# Reading a binder interface, one mutation at a time

The target is a DUF6941 family protein from Rhodococcus, and the sequence used here may be one domain of it. The binder is a 64-residue minibinder. Each round mutates the best design so far, called the template, and a variant replaces it only if it ranks better. Every structure and every change in binding below is a computer model's prediction; nothing here was observed in an experiment.

Target: MIVTGAFLADDATAVNGKLYVWGGVLTSFTRPTPTAPSEITPMLVVLTQAEDGDTTGTVPIEIHGPDGNVQRGNLPVPEITRTGTRSGFFFARVSFHVPQDGRYSIVVGSVSIPVEIDTNTD

Starting design: MKITPTHVVPKGWKLVKVTLELDEDGEPKRFIVLIRNKKTGEEKTFEYEVPDLDVELRVVYEDN

In the starting model, the binder's first strand lies along a target strand. The backbones of K2, T4 and T6 hydrogen-bond with the target's S95, R93 and F91. Between them, I3 reaches the target's G73, N74 and L75, and P5 meets P76. At the chain's start, M1 sits among I61, I63, Q71, R72 and V94 of the target.

A second patch comes from the binder's fourth strand and the loop after it. Y48 covers the target's P76 and P78, E49 rests on G57 and T58, P51 touches T58 and N74, and V55 meets P76. Near the far end of the chain, E62 packs against the target's V15 and hydrogen-bonds to the backbone of N16.

## Round 1: F46->L + E47->Y + P51->D

Would the F46->L + E47->Y + P51->D variant be preferred over the template for engaging the target?

Prediction: No, the template is expected to bind better. P51 sits in a loop against the target's T58 and N74, while F46 and E47, on strand 4, only graze the area around V77 and E79. The model gives no dependable pose for the variant, so its new contacts can't be read. One plausible factor is that aspartate swaps a compact, greasy proline for a charge, but the three mutations can't be separated. The starting design remains the template.

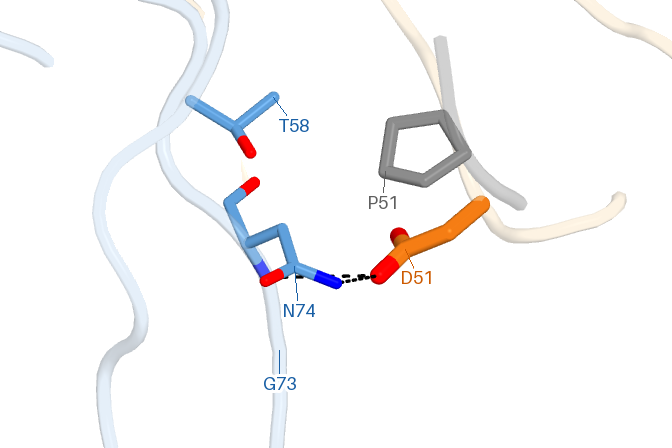
P51->D near the target's T58, G73 and N74, with the old side chain in gray, the new one in orange and the target's residues in blue. Each close-up shows one of several predicted models, with close polar atoms joined by dashes; the discussion ignores those that don't recur across predictions.

## Round 2: K2->E + E49->Q + E62->W

Any binding penalty from K2->E + E49->Q + E62->W?

Prediction: Yes, and a large one. In the template, K2 pairs with the target's S95 through its backbone, E49 packs on G57 and T58, and the side chain of E62 hydrogen-bonds to the backbone of N16. The variant has no trustworthy modelled pose, so the fate of each contact is unknown. Tryptophan is bulky and lacks glutamate's charged acid group, which may suit the spot beside N16 poorly. No single mutation can be blamed, and the template is unchanged.

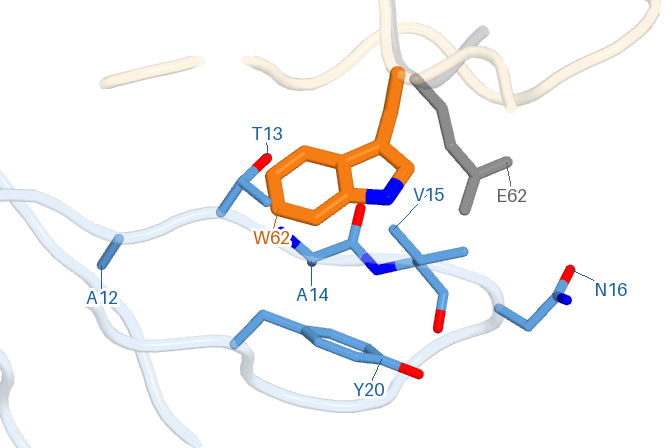
E62->W laid onto the earlier design's pose, near the target's A12, T13, A14, V15, N16 and Y20.

## Round 3: V55->I + R58->A

Would V55->I + R58->A help or hurt the interaction with the target?

Prediction: Neither, really; the computed binding is about the same. V55, in a loop, packs against the target's P76, and isoleucine keeps only a light touch there. R58, on strand 5, brushes D11 and M43 of the target, and alanine reaches nothing steadily. Valine and isoleucine are both greasy and close in size, which probably explains part of the small effect. With no gain, the template carries on as it was.

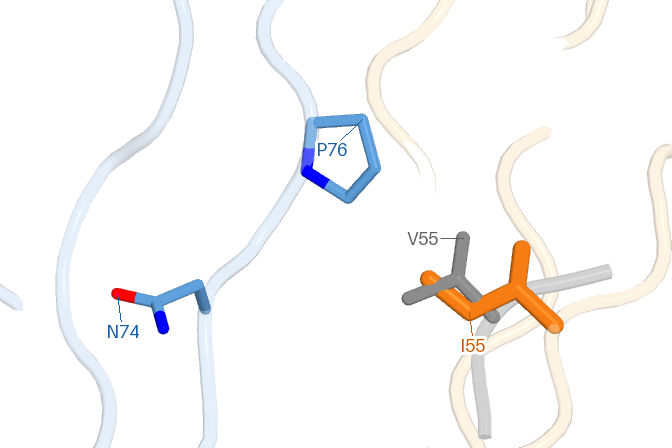
V55->I near the target's N74 and P76.

## Round 4: T6->I + V33->I

Could T6->I + V33->I weaken the interaction with the target?

Prediction: Unlikely; it should strengthen it. T6 is on the edge strand, packed on the target's F91 and paired with it backbone to backbone. I6 keeps both contacts and adds M43. Isoleucine is larger and greasier than threonine, so it likely suits these two hydrophobic neighbors better. V33 has no steady target contact before or after, and its share of the gain is unknown. Both mutations enter the template.

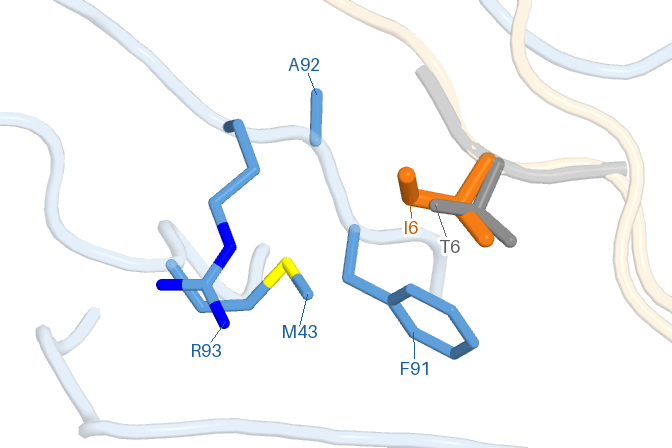
T6->I near the target's M43, F91, A92 and R93.

## Round 5: E47->Q + R58->K

Assuming the E47->Q + R58->K variant were built, would it beat the template at binding the target?

Prediction: Probably not; they'd be even. E47 lightly touches the target's V77, E79 and R82, and glutamine keeps only the touch on E79. R58 sits near the target's R93, an awkward pairing of like charges, and K58 makes no steady contact. Both positions lie at the margin of the interface, which may be why so little changes. The template stays put.

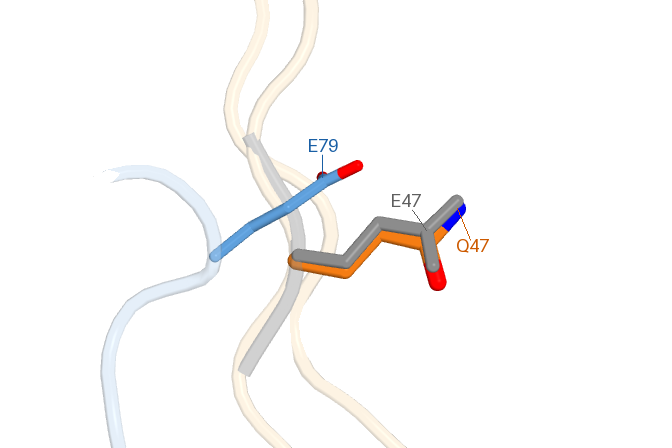
E47->Q near the target's E79.

## Round 6: K2->R + Y48->D

Would the K2->R + Y48->D variant be chosen over the template for engaging the target?

Prediction: No, the template is predicted to bind far better. That may surprise, because R2 keeps the backbone pairing with the target's S95 and adds a salt bridge to E39. D48, however, loses P76, keeping P78 and a hydrogen bond to the backbone of E79. Elsewhere, I6 loses its backbone bond with F91, P51 its packing on N74 and V55 its packing on P76. A likely reason is that a small charged side chain can't replace an aromatic ring against prolines. Neither mutation is kept.

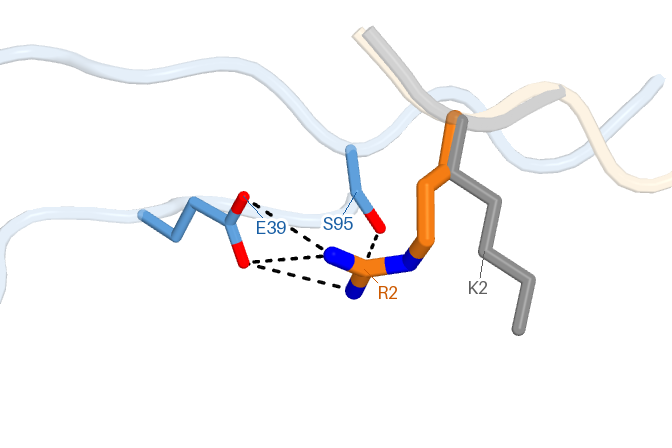
K2->R near the target's E39 and S95.

## Round 7: M1->N + K2->T

Does M1->N + K2->T carry a binding penalty?

Prediction: Yes, a large one. M1 is the greasy end of the strand, nestled against the target's I61, I63 and V94 as well as Q71 and R72. K2 beside it holds the backbone pairing with S95. The variant's pose is too uncertain to show what replaces them. Asparagine is polar and shorter, so it probably makes a poor substitute among those hydrophobic residues, though K2->T may contribute too. The template keeps M1 and K2.

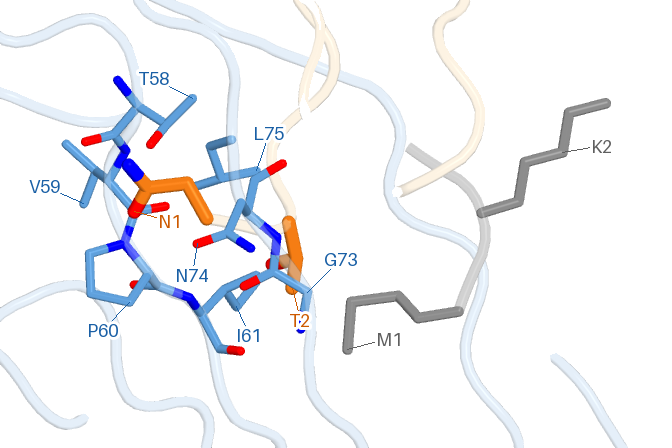
M1->N and K2->T laid onto the earlier design's pose, near the target's T58, V59, P60, I61, G73, N74 and L75.

## Round 8: F46->H + R58->K

Would F46->H + R58->K help or hurt the interaction with the target?

Prediction: Help. On strand 4, F46 lightly touches the target's E79, and H46 does the same. On strand 5, K58 again leaves the neighborhood of the target's R93. Histidine is more polar than phenylalanine, so it may sit more easily beside a charged glutamate. R58->K made no difference when paired with E47->Q, but that doesn't prove it idle here. The contacts give only a thin explanation. Both mutations join the template.

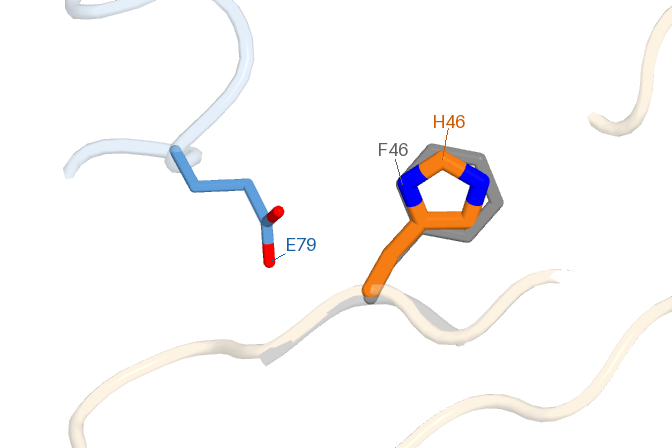
F46->H near the target's E79.

## Round 9: T4->V + H7->F + Y61->N

Could T4->V + H7->F + Y61->N weaken binding to the target?

Prediction: Yes, it likely does. T4 is on the edge strand, and V4 keeps its backbone pairing with the target's R93. H7 and Y61 have no steady target contact, and neither do their replacements. P51 even gains packing on the target's P76. The contacts therefore don't explain the drop, and the cause could lie within the binder itself. The template holds.

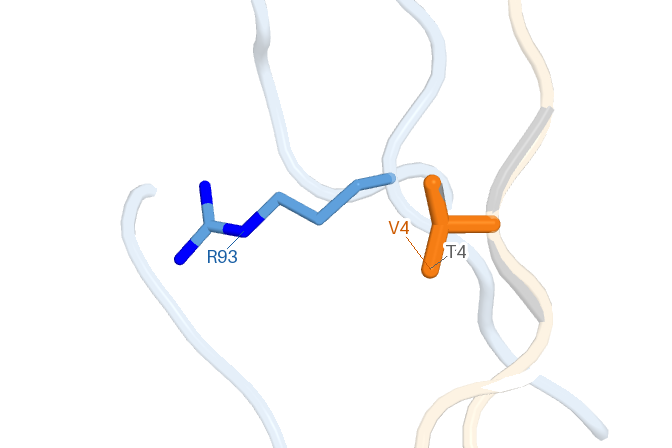
T4->V near the target's R93.

## Round 10: T4->V + Y61->N

If the T4->V + Y61->N variant were built, would it outdo the template at binding the target?

Prediction: Probably not; it would fall short. This is the previous variant without H7->F, so that mutation isn't needed for a predicted loss. V4 still pairs with the target's R93 through its backbone, and position 61 still touches nothing steadily. Either remaining mutation, or the two together, could be responsible, and the contacts don't say which. The template is again unchanged.

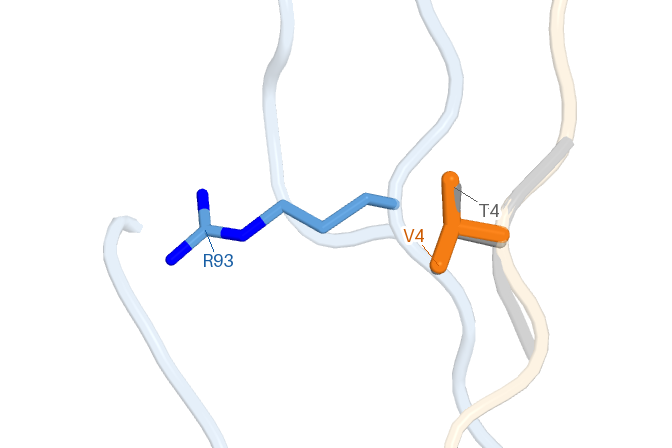
T4->V, here without H7->F, near the target's R93.

## Round 11: I3->L + Y48->L

Is the I3->L + Y48->L variant a better choice than the template for engaging the target?

Prediction: No, the template is expected to bind better. L3 gives up the target's G73 but reaches I61 and V94, while L48 still covers P76 and P78. The losses fall nearby: I6 drops its backbone bond with F91, V55 leaves P76, and P51 trades T58 for P76. Leucine is greasy but not aromatic, so it may cover the prolines less well than tyrosine. I3->L could also share the blame. I3 and Y48 stay.

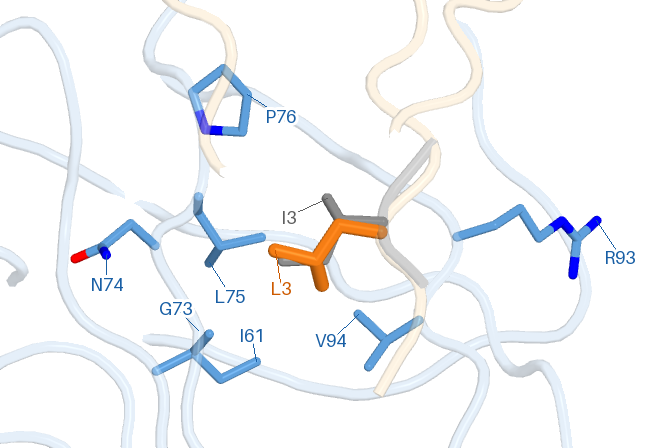
I3->L near the target's I61, G73, N74, L75, P76, R93 and V94.

## Round 12: K2->H + P51->N

Any loss of binding from K2->H + P51->N?

Prediction: None, and no bonus either. H2 preserves the backbone pairing with the target's S95. N51 still packs on N74 and now hydrogen-bonds to T58, while V55 loses its contact with P76. Asparagine is polar but uncharged, so its new hydrogen bond may offset the greasy contact that proline gave up. The computed result is a tie, so the template keeps K2 and P51.

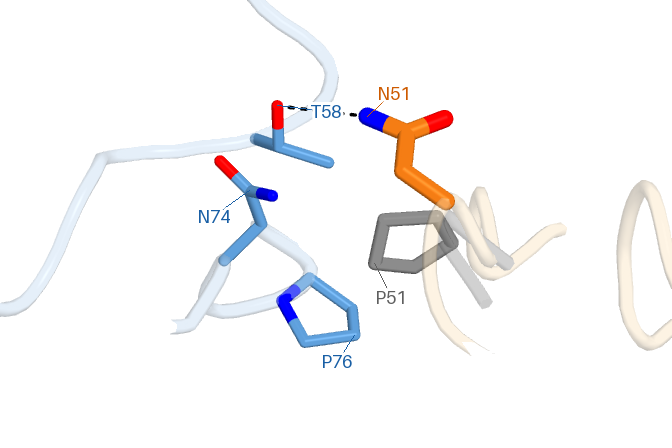
P51->N near the target's T58, N74 and P76.

## Round 13: M1->L + E62->Q

Would M1->L + E62->Q help the interaction with the target, or hurt it?

Prediction: Hurt. L1 keeps the target's Q71 and R72 and picks up F96, but loses I61, I63 and V94. Q62 looks fine on paper, holding V15 and the backbone of N16 and adding a second hydrogen bond to N16. The lost hydrophobic contacts at position 1 are the likelier cause, although E62->Q also removes a charge and isn't tested alone. The template keeps both original residues.

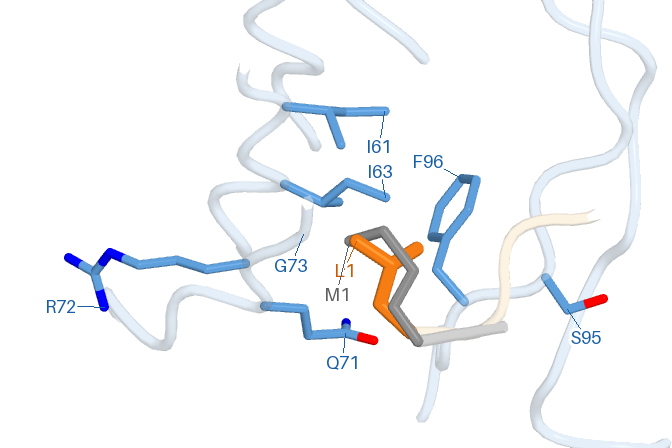
M1->L near the target's I61, I63, Q71, R72, G73, S95 and F96.

## Round 14: T4->V + H7->F + I32->V

Could T4->V + H7->F + I32->V make the binder's hold on the target weaker?

Prediction: Yes, weaker binding is likely. V4 once more keeps its backbone pairing with the target's R93. F7 and V32 make no steady target contact, just like the residues they replace. The one recorded loss is V55's packing on the target's P76, and that seems too little to explain the result with any confidence. None of the three mutations is adopted.

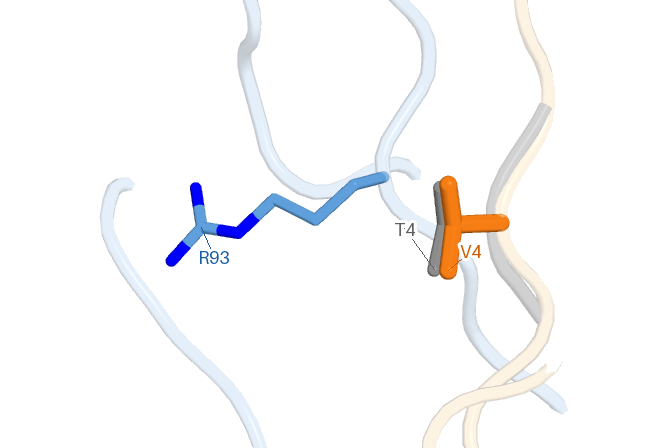
T4->V, here alongside H7->F and I32->V, near the target's R93.

## Round 15: H46->R + E49->D

Suppose the H46->R + E49->D variant were made: would it beat the template at binding the target?

Prediction: Probably not; it would fall short. R46 touches the target's E79 as lightly as H46 did, so the opposite charge brings no visible new contact. D49 still packs on G57 but loses T58. Aspartate is one carbon shorter than glutamate, which may be why it no longer covers both. The two mutations remain entangled, and the template keeps H46 and E49.

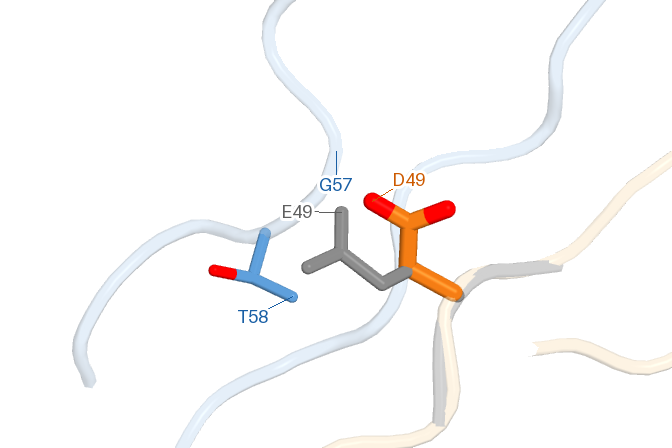
E49->D near the target's G57 and T58.

## Round 16: T4->V + V50->K + L53->P

Would the T4->V + V50->K + L53->P variant be favored over the template for engaging the target?

Prediction: Yes, it is expected to bind better. V4 pairs with the target's R93 through its backbone, as T4 did. K50 and P53 sit in the loop after strand 4 and, like the residues they replace, have no steady target contact. The visible gain is at I3, which now also packs on V94, a greasy match that may help. T4->V appeared in three losing combinations, so it can't simply be credited here. All three mutations enter the template.

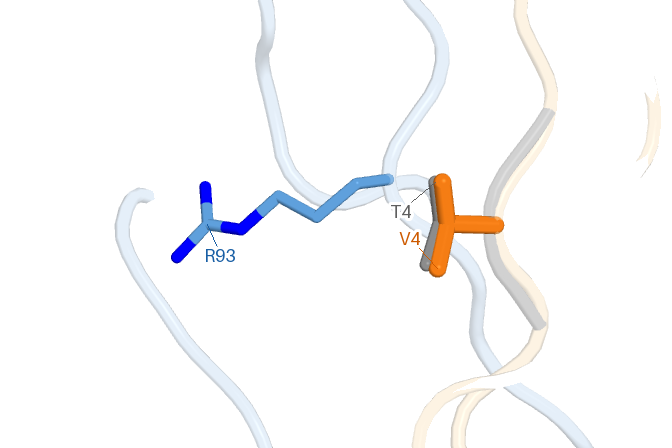
T4->V, here alongside V50->K and L53->P, near the target's R93.

## The final design

That last variant is the overall best. It carries T4->V, T6->I, V33->I, F46->H, V50->K, L53->P and R58->K, and it is predicted to bind far better than the starting design, with a confidently modelled interface.

Final design: MKIVPIHVVPKGWKLVKVTLELDEDGEPKRFIILIRNKKTGEEKTHEYEKPDPDVELKVVYEDN

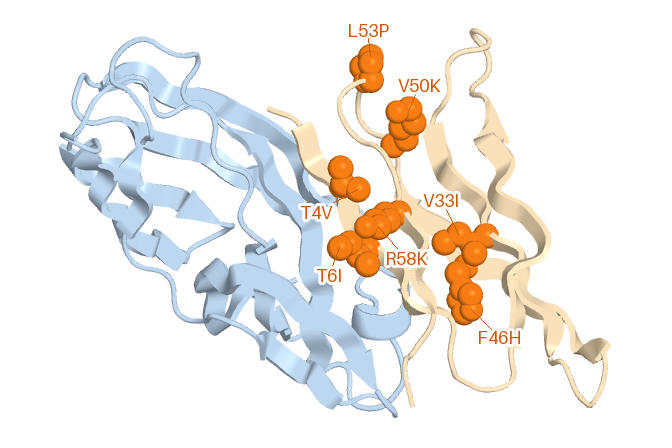
The whole final complex, with the target in pale blue, the binder in pale orange and the side chains that differ from the start as orange spheres.

## What this target wants from a binder

The predictions favor an edge strand that pairs, backbone to backbone, with the target's F91, R93 and S95. Along it, the side chains facing the target should be greasy. Methionine at position 1 suits the pocket of I61, I63 and V94, and both variants that changed it lost ground. Isoleucine at position 3 fits near L75 and V94, and isoleucine at position 6 suits M43 and F91. Position 2 matters for its backbone: histidine came out even, while the glutamate, threonine and arginine variants fell far behind, always with a partner mutation that may share the blame.

The second patch is built around the target's P76 and P78. The predictions favor an aromatic tyrosine at position 48, since the variants with aspartate and leucine both lost. Glutamate at 49 looks worth keeping over G57 and T58. At 51, proline or asparagine seems acceptable, while aspartate appeared only in a losing combination. At 55, valine and isoleucine look interchangeable. Glutamate at 62 is the safer choice beside N16, though neither replacement was tested alone.

Some lessons stay open. Histidine at 46 arrived in a winning pair, yet its light contact with E79 explains little. Valine at 4 both lost and won, depending on its partners. The things to avoid are clearer: polar residues at position 1, loss of the ring at 48, and the assumption that an added salt bridge or hydrogen bond will make up for lost hydrophobic packing.